# Side-chain swaps in a minibinder against a bacterial HEPN domain-containing protein

The target is a bacterial HEPN domain-containing protein.

Target sequence: MMPHEEWLIKAEHDLQAAVMLKSNSNLLDTSVYHTQQCAEKALKAFLVYHKREIEKTHHLKPLLDACSAIDHEFFILKKDVIFLSPFAAEFRYPGECLIPDESDVMSAITSAEKILYFIKRKFL

Starting binder sequence: QKLLEKMQAQLEPLKKRAARVKELLDNAGDDDAASERNRRLYDELQWRIEDYEEAIEFFKERAQ

Modelled complex:
């Protein structure tokens, strides 16, 4: 299995997890976390495919910038990346977790799907 | 929106925490292990502040 395909499989699993978790009102923050993870892994898959070094970061903007340097069409994902970026949970102090409502979760899933499918098309 | 309000409320504490970590970096030598951890923590806090600021503007546009 190619390394970029491993990243895409993990991204697809994060999207599936987000969709499954959205139905439980107690897990909406966990659902959107997985939408951000889906986007992160999809962007990393593109960079691995093009043999770029990947920083160990959960920050989506540097990943998108690196992808855009290879393929300017990635600019179309900018607003989706901005929307998903706060849902990363890299530091956890009490009160730092964002609790989205159901419409935020649906928008996040839509953005993650858009990013994943956009990137998957680049490999066909 | 509750999400916009929560992000706005978290921004100033994040900035204050980043300022405290920066003070620790400015008062320490560059070659000890605590300084390396604090540099990584400072960079991470700056990225979170940037993410929050951009998302806040995005949510404000949608709330209008």
């Amino acid at each position: 299995m190619m390394p970029h395909e491993e990243w895409l499989i993990k991204a697809e699993h994060d999207l599936q997890a987000a969709v499954m978790l959205k139905s439980n009102s107690n897990l909406l923050d966990t659902s959107v976390y997985h939408t951000q993870q889906c986007a992160e892994k999809a962007l990393k898959a593109f960079l691995v495919y093009h043999k770029r070094e990947i920083e160990k970061t959960h920050h989506l903007k540097p990943l998108l910038d690196a992808c855009s340097a290879i393929d300017h069409e990635f600019f179309i994902l900018k607003k989706d990346v901005i929307f998903l970026s706060p849902f990363a949970a890299e530091f956890r102090y009490p009160g730092e977790c964002l609790i989205p409502d159901e419409s935020d979760v649906m928008s996040a899933i839509t953005s993650a799907e858009k990013i994943l499918y956009f990137i998957k098309r680049k490999f066909l | 929106q509750k999400l916009l309000e929560k992000m706005q409320a978290q921004l100033e504490p994040l900035k204050k925490r980043a300022a405290r970590v920066k003070e620790l970096l400015d008062n320490a030598g560059d070659d000890d292990a605590a300084s390396e951890r604090n540099r990584r923590l400072y960079d991470e806090l700056q990225w979170r502040i940037e993410d929050y600021e951009e998302a806040i503007e995005f949510f404000k546009e949608r709330a209008q």

All structures and binding outcomes here are computed predictions, and none were measured.

## The binder's helices opposite target H59 and F83

The first mutant combined K6F, R17E and D51R. On the binder's helix 1, K6 grazed target C97, L98 and I99, while R17 lay against target Y93 and formed a salt bridge with E96. On helix 2, D51 hydrogen-bonded to target H59 and packed against it and S85.

These swaps rendered the binder less potent in the prediction, so the starting design remained the running best. No reliable pose emerged, leaving no new contacts to read. Putting an acid near target E96 and replacing H59's small acidic partner with a long cation are both plausible causes.

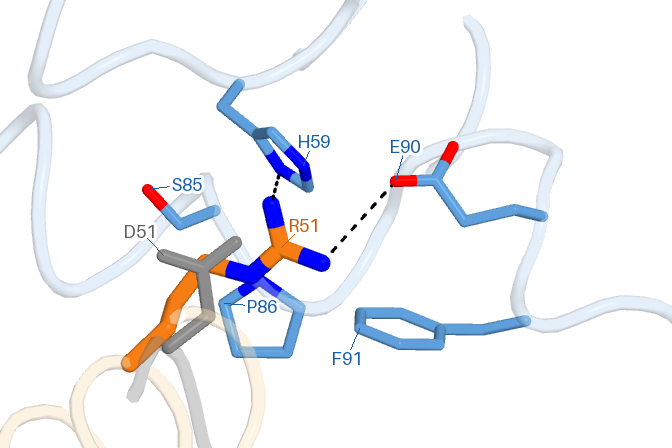
Binder swap D51R near target H59, S85 and P86, with the old side chain gray, the new one orange and target residues blue. Only one of the repeated predictions is pictured each time, with dashes for its possible hydrogen bonds; the discussion ignores those that don't recur across predictions.

Next came W47M and F58Q, both on helix 2. Binder W47 packed against target H59 and made a backbone hydrogen bond with it, and F58 rested on target F83.

After these swaps, the binder was predicted to bind far more tightly, and this mutant became the running best. M47 still lay against H59, without the hydrogen bond. Q58 packed against target K79 and I82 and hydrogen-bonded to the K79 backbone, while binder L3 lost target F87. Flexible side chains may fit here better than bulky rings, and glutamine offers an amide that phenylalanine lacks, but the credit belongs to the pair.

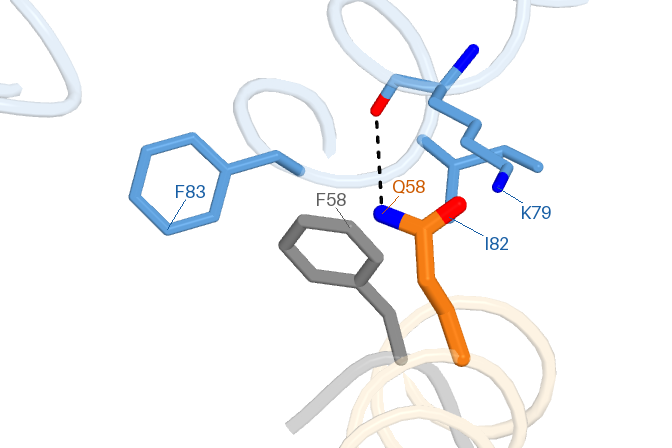
Binder swap F58Q with target K79, I82 and F83.

The following mutant carried E50S and Y52V. Binder E50 had no steady target contact, whereas Y52 packed against target P86 and L98.

In their presence, predicted binding appeared diminished, and the mutant was dropped. S50 stayed clear of the target, and V52 reached only P86. Binder M7 also lost L98, despite new contacts from binder K6, Q10 and L14 to target D104, L98 and E96, respectively. Valine is short and less suited to helices, so it probably covered this hydrophobic patch poorly.

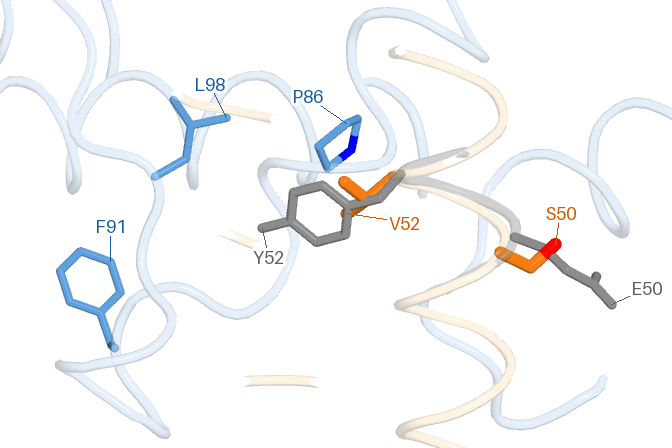
Binder swaps Y52V and E50S with target P86, F91 and L98.

E50S was then paired with F59Q, which replaced a binder ring that sat on target F83.

So here's the deal with this variant: it was predicted to bind better, and it became the running best with both swaps. Neither S50 nor Q59 held a target contact, and binder M7 lost target P86, so the contacts don't explain the gain. Seeing E50S in an improved mutant did make Y52V the likelier culprit in the previous one.

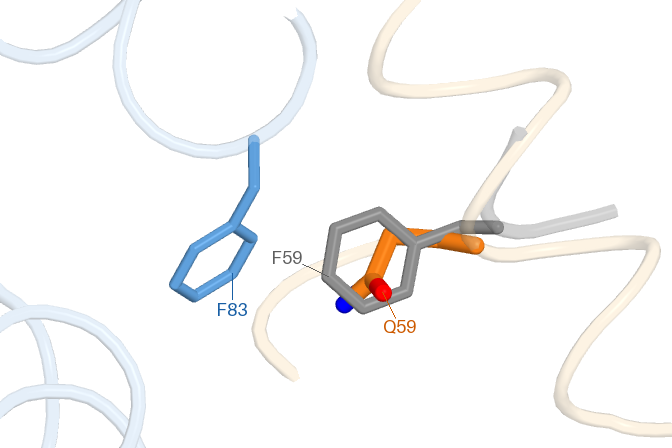
Binder swap F59Q beside target F83.

## Helix 1 and the interface's outskirts

L3F, R17L and M47Q came together. In the running best, binder L3 packed against target F83, L98 and D104, R17 against Y93, and M47 against H59 and P62.

For predicted binding, the combination was harmful, and it was set aside. F3 added target F87, L17 kept Y93, and Q47 kept H59 but lost P62. Binder L14 and L41 also reached Y93, and Q10 reached L98. The extra packing evidently wasn't enough; losing arginine's charge near target E96 or methionine's greasy reach may have outweighed it.

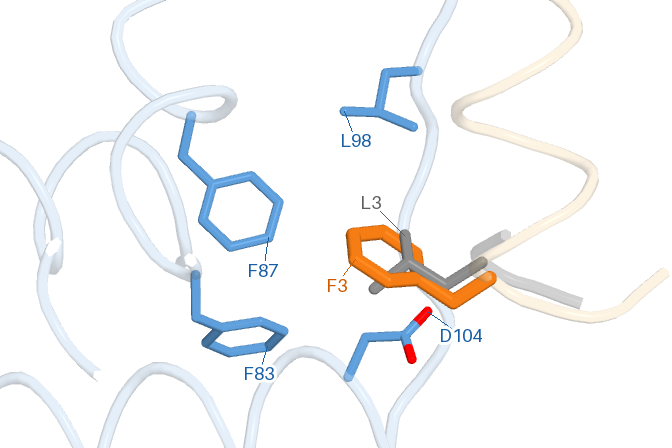
Binder swap L3F with target F83, F87, L98 and D104.

The next swaps were P13K, D31G and E54D. Binder P13 in helix 1 and D31 in the connecting loop had no steady target contacts, and E54 only brushed target K61 and I82.

The trio rendered the binder more potent in the prediction, and all three entered the running best. K13 grazed target G95, G31 touched nothing on the target, and D54 brushed the same residues as before. With so little changed at the interface, the benefit may lie in the binder's fold: removing a mid-helix proline restores backbone hydrogen bonding, and glycine accommodates tight turns.

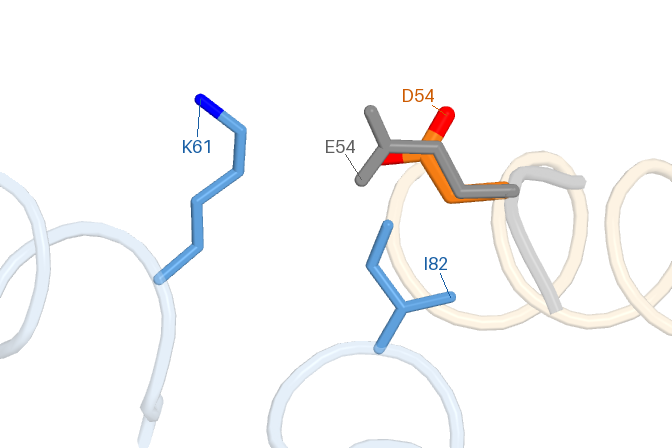
Binder swap E54D with target K61 and I82.

A33P and Q46L changed helix 2 positions that had no lasting contact with the target.

After these swaps, the binder was expected to bind as before, and the running best stood. Neither new residue reached the target, although binder R17 picked up packing against target E96. Proline is often tolerated near the start of a helix, which may explain why it cost nothing evident at position 33.

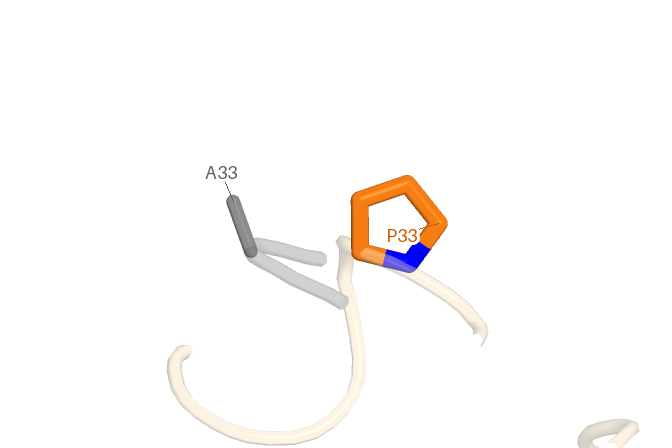
Binder swap A33P, with no target residue close enough to draw.

Another mutant paired M7L with A34E. Binder M7 packed against target L98, and A34 was off the interface.

In their presence, predicted binding appeared unaffected, so neither was kept. L7 touched target P86 as well as L98, and E34 made no target contact. Leucine and methionine probably do much the same hydrophobic job here.

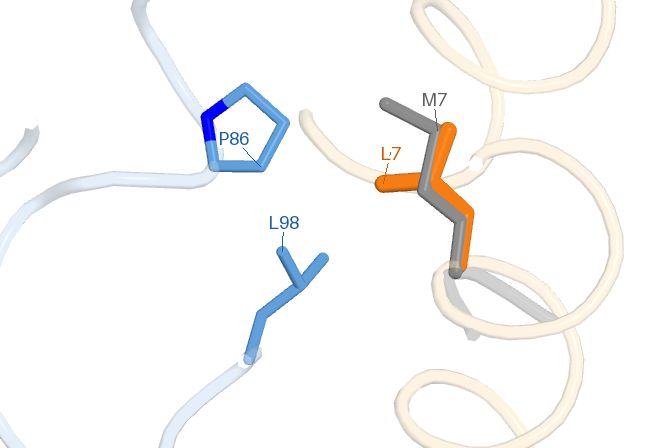
Binder swap M7L with target P86 and L98.

## Along the target loop from R92 to I99

M7Q, R48Y and Q58M were tried together. Binder M7 lay on target L98, R48 sat close to the like-charged target R92, and Q58 held the K79 backbone while packing against K79 and I82.

Here's the deal with this one: it was predicted to bind far worse and was discarded. Y48 packed against target A89 and hydrogen-bonded to R92, but Q7 and M58 lost their hold on the target, and binder E44 lost its hydrogen bond to H59. Relieving an apparent charge repulsion probably could not repay losses spread across the interface.

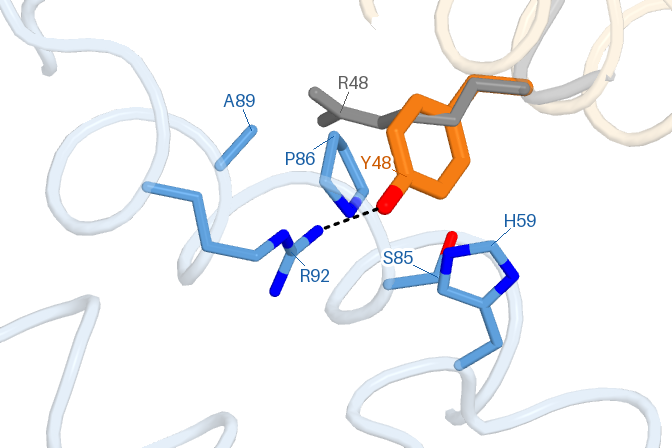
Binder swap R48Y with target H59, A89 and R92, the old binder laid onto the new pose.

M7L returned alongside Q10L and K16A. Binder M7 touched target L98, Q10 packed against E96 and L98, and K16 had no steady partner.

For predicted binding, these swaps were inconsequential, and none was carried forward. L7 again added P86, L10 kept glutamine's partners, and A16 remained clear. Binder D54 settled against target I82, while L3 lost L98. Position 10 seemed to supply packing that either side chain could provide.

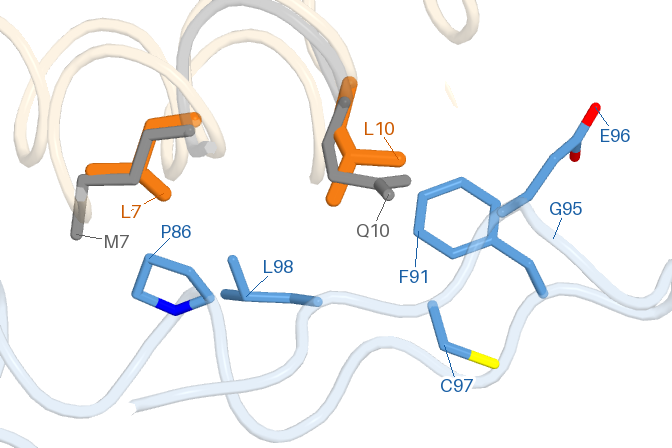
Binder swaps Q10L and M7L with target P86, E96 and L98.

Then came L14I, R17M and R48K. Binder L14 skimmed target E96, R17 packed against Y93, and R48 neighbored R92.

The swaps rendered the binder less potent in the prediction, leaving the running best in place. I14 and M17 had no steady target contacts, and K48 only grazed target H59, A88 and E90. Helix 1 may have lost its grip on the loop. Every mutant replacing R17 had now fared worse, though always with other swaps aboard.

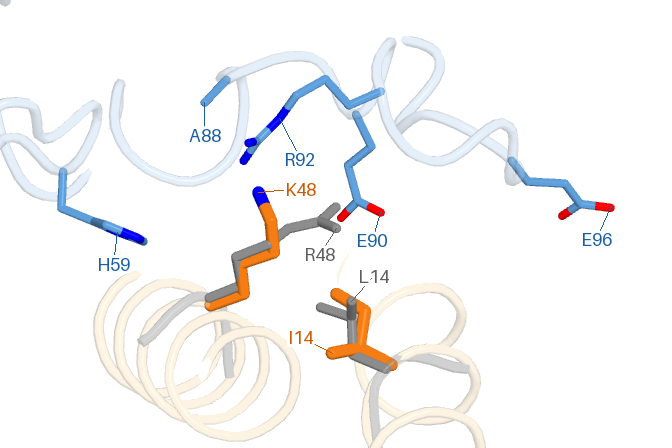
Binder swaps R48K and L14I with target H59, E90, R92 and E96.

Q10L was next combined with R20A and S35G. Of the old binder residues, only Q10 touched the target, at E96 and L98.

After these swaps, the binder was predicted to bind about as tightly, and they were not retained. L10 preserved both contacts, while A20 and G35 made none, which fits an essentially unchanged interface.

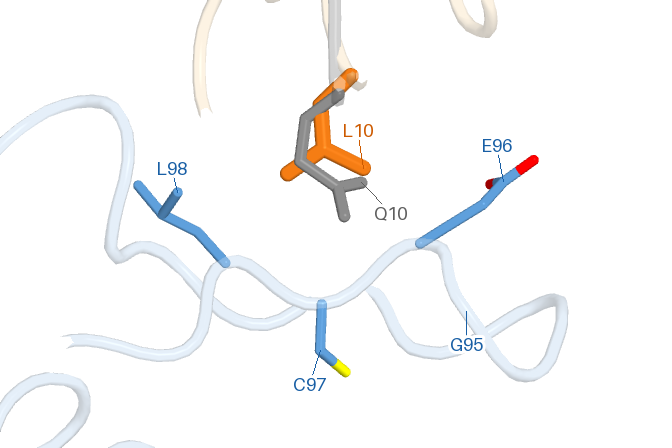
Binder swap Q10L with target E96 and L98.

K2T and R20A removed positive charges from the binder's N-terminus and helix 1, where neither residue steadily touched the target.

With them present, predicted binding appeared unaffected, and the running best stayed. T2 and A20 were also out of contact, suggesting that these charges mattered little for recognition.

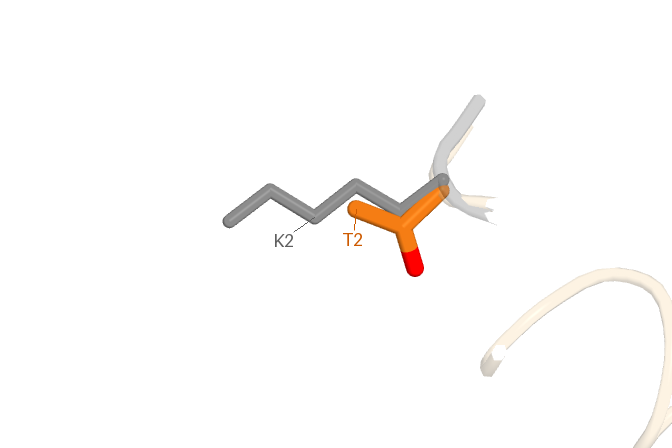
Binder swap K2T, with no target residue near enough to draw.

A9E was then paired with Q10L. Binder A9 had no target partner, and Q10 lay against target E96 and L98.

The deal with this variant was weaker predicted binding, so it was dropped. E9 made no contact and L10 kept the usual ones. Binder M47 gained target P62, but L3 lost F83 and K6 lost a hydrogen bond to the I99 backbone. Since Q10L had been tolerated in other mutants, suspicion fell on A9E, which may have unsettled helix 1 by adding an acid near an acidic target loop.

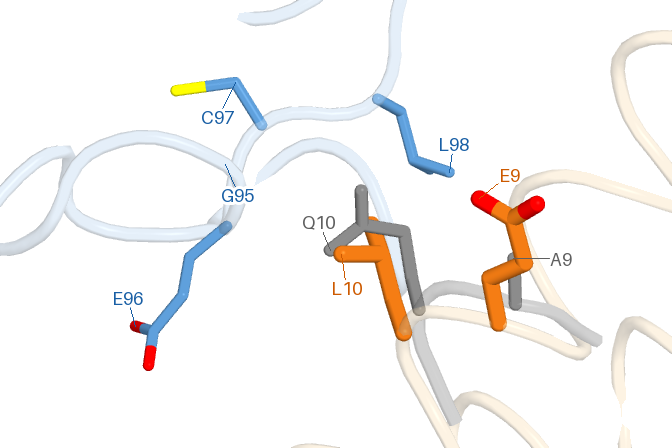
Binder swaps Q10L and A9E with target G95, E96, C97 and L98.

## Around target F83, L98 and K79

The next mutant carried L3R and R48S. Binder L3 packed against target F83, L98 and D104, and R48 sat near target R92.

For predicted binding, the pair was very harmful and was rejected. R3 kept F83 and formed a salt bridge with D104 but lost L98, while S48 packed against target F91. An exposed salt bridge may be poor compensation for hydrophobic packing. R48 may also contribute more than its like-charged neighbor suggests, since every mutant replacing it did worse, though none changed it alone.

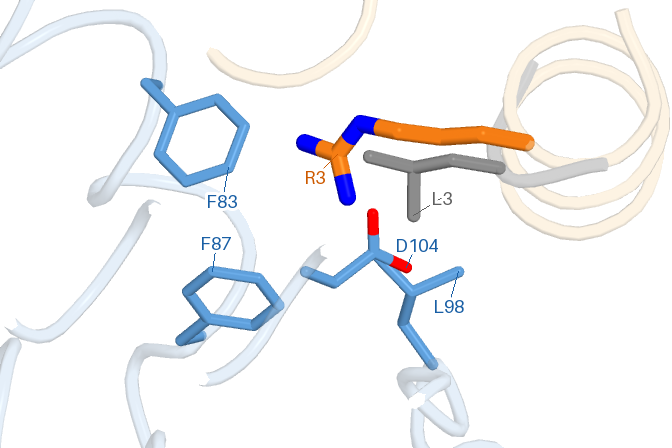
Binder swap L3R with target F83, L98 and D104.

M7L and Q10L were tried with D43K. Binder M7 touched target L98, Q10 touched E96 and L98, and D43 had no steady contact.

These swaps left the binder neither more nor less potent in the prediction, and they were not adopted. The leucines repeated their earlier contacts, and K43 stayed off the target. Binder E44 came near the like-charged target E90, and Q58 lost its packing on K79, shifts that were apparently minor or offset by L7 reaching P86.

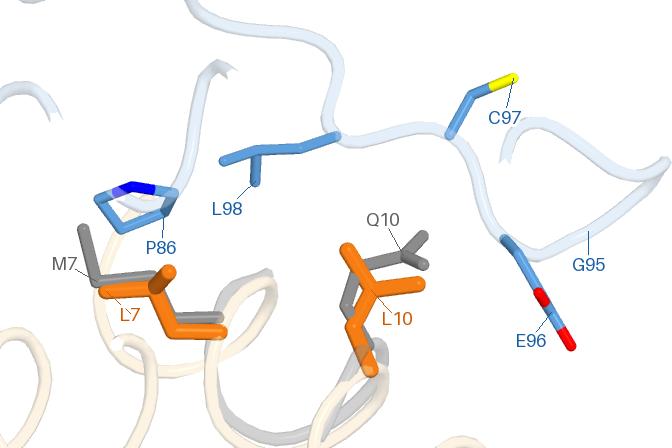
Binder swaps Q10L and M7L with target P86, E96 and L98.

D54L and Q58F both changed helix 2. Binder D54 brushed target K61 and I82, while Q58 packed against K79 and I82 and hydrogen-bonded to the K79 backbone.

After these swaps, the binder was predicted to bind more loosely, and the running best held. L54 only grazed I82, and F58 kept the packing without the hydrogen bond. This edge probably prefers polar partners, consistent with the earlier mutants involving position 58, although losing the acid near target K61 could also have contributed.

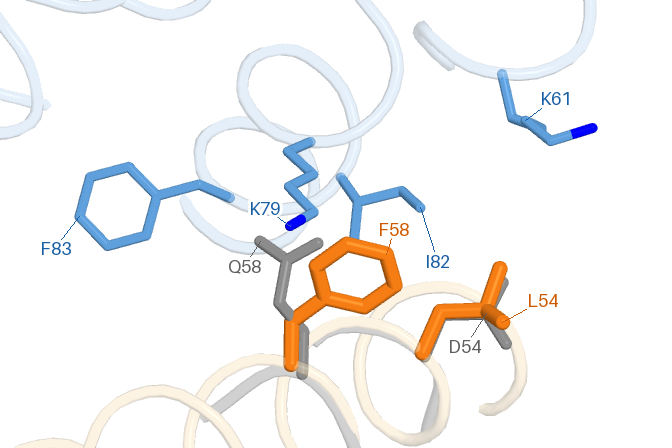
Binder swaps Q58F and D54L with target K61, K79 and I82.

## The whole interface

The overall best design carried P13K, D31G, W47M, E50S, E54D, F58Q and F59Q. It had a confidently modelled interface and was predicted to bind far better than the starting design.

Final binder sequence: QKLLEKMQAQLEKLKKRAARVKELLDNAGDGDAASERNRRLYDELQMRISDYEDAIEQQKERAQ

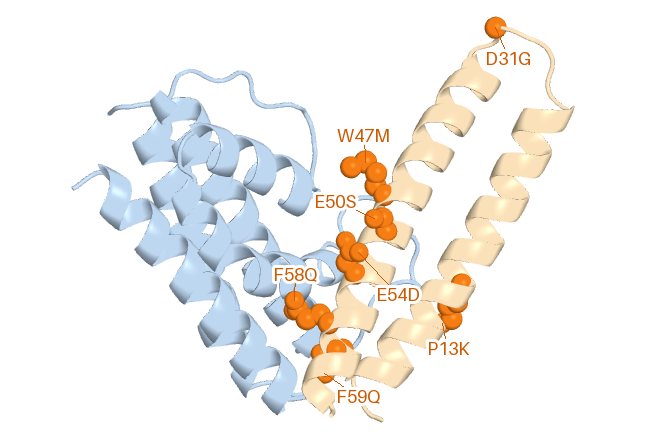
The final complex, with the target pale blue, the binder pale orange and side chains that differ from the start as orange spheres.

Because the swaps came in groups, each single-position preference is an inference. The predictions favor hydrophobic cover over target F83, P86 and L98, supplied by leucine at binder position 3, methionine or leucine at 7, tyrosine at 52 and a small alanine at 55. Binder Y52 also hydrogen-bonded to the P86 backbone. Along the target loop, they favor keeping binder K6 by the I99 backbone, R17 against Y93 and R48 near R92, with glutamine or leucine at 10.

Around target H59, the predictions favor the hydrogen-bonding acids E44 and D51 and a flexible methionine at binder position 47. Toward target K61 and K79, they favor an acid at binder position 54 and glutamine at 58 to reach the K79 backbone, and position 59 needs no aromatic ring.

They disfavor charged or polar residues at binder positions 3 and 7, a short side chain at 52, hydrophobic residues at 58, charge reversals at 17 and 51, and probably an acid at 9 or a proline in the middle of helix 1.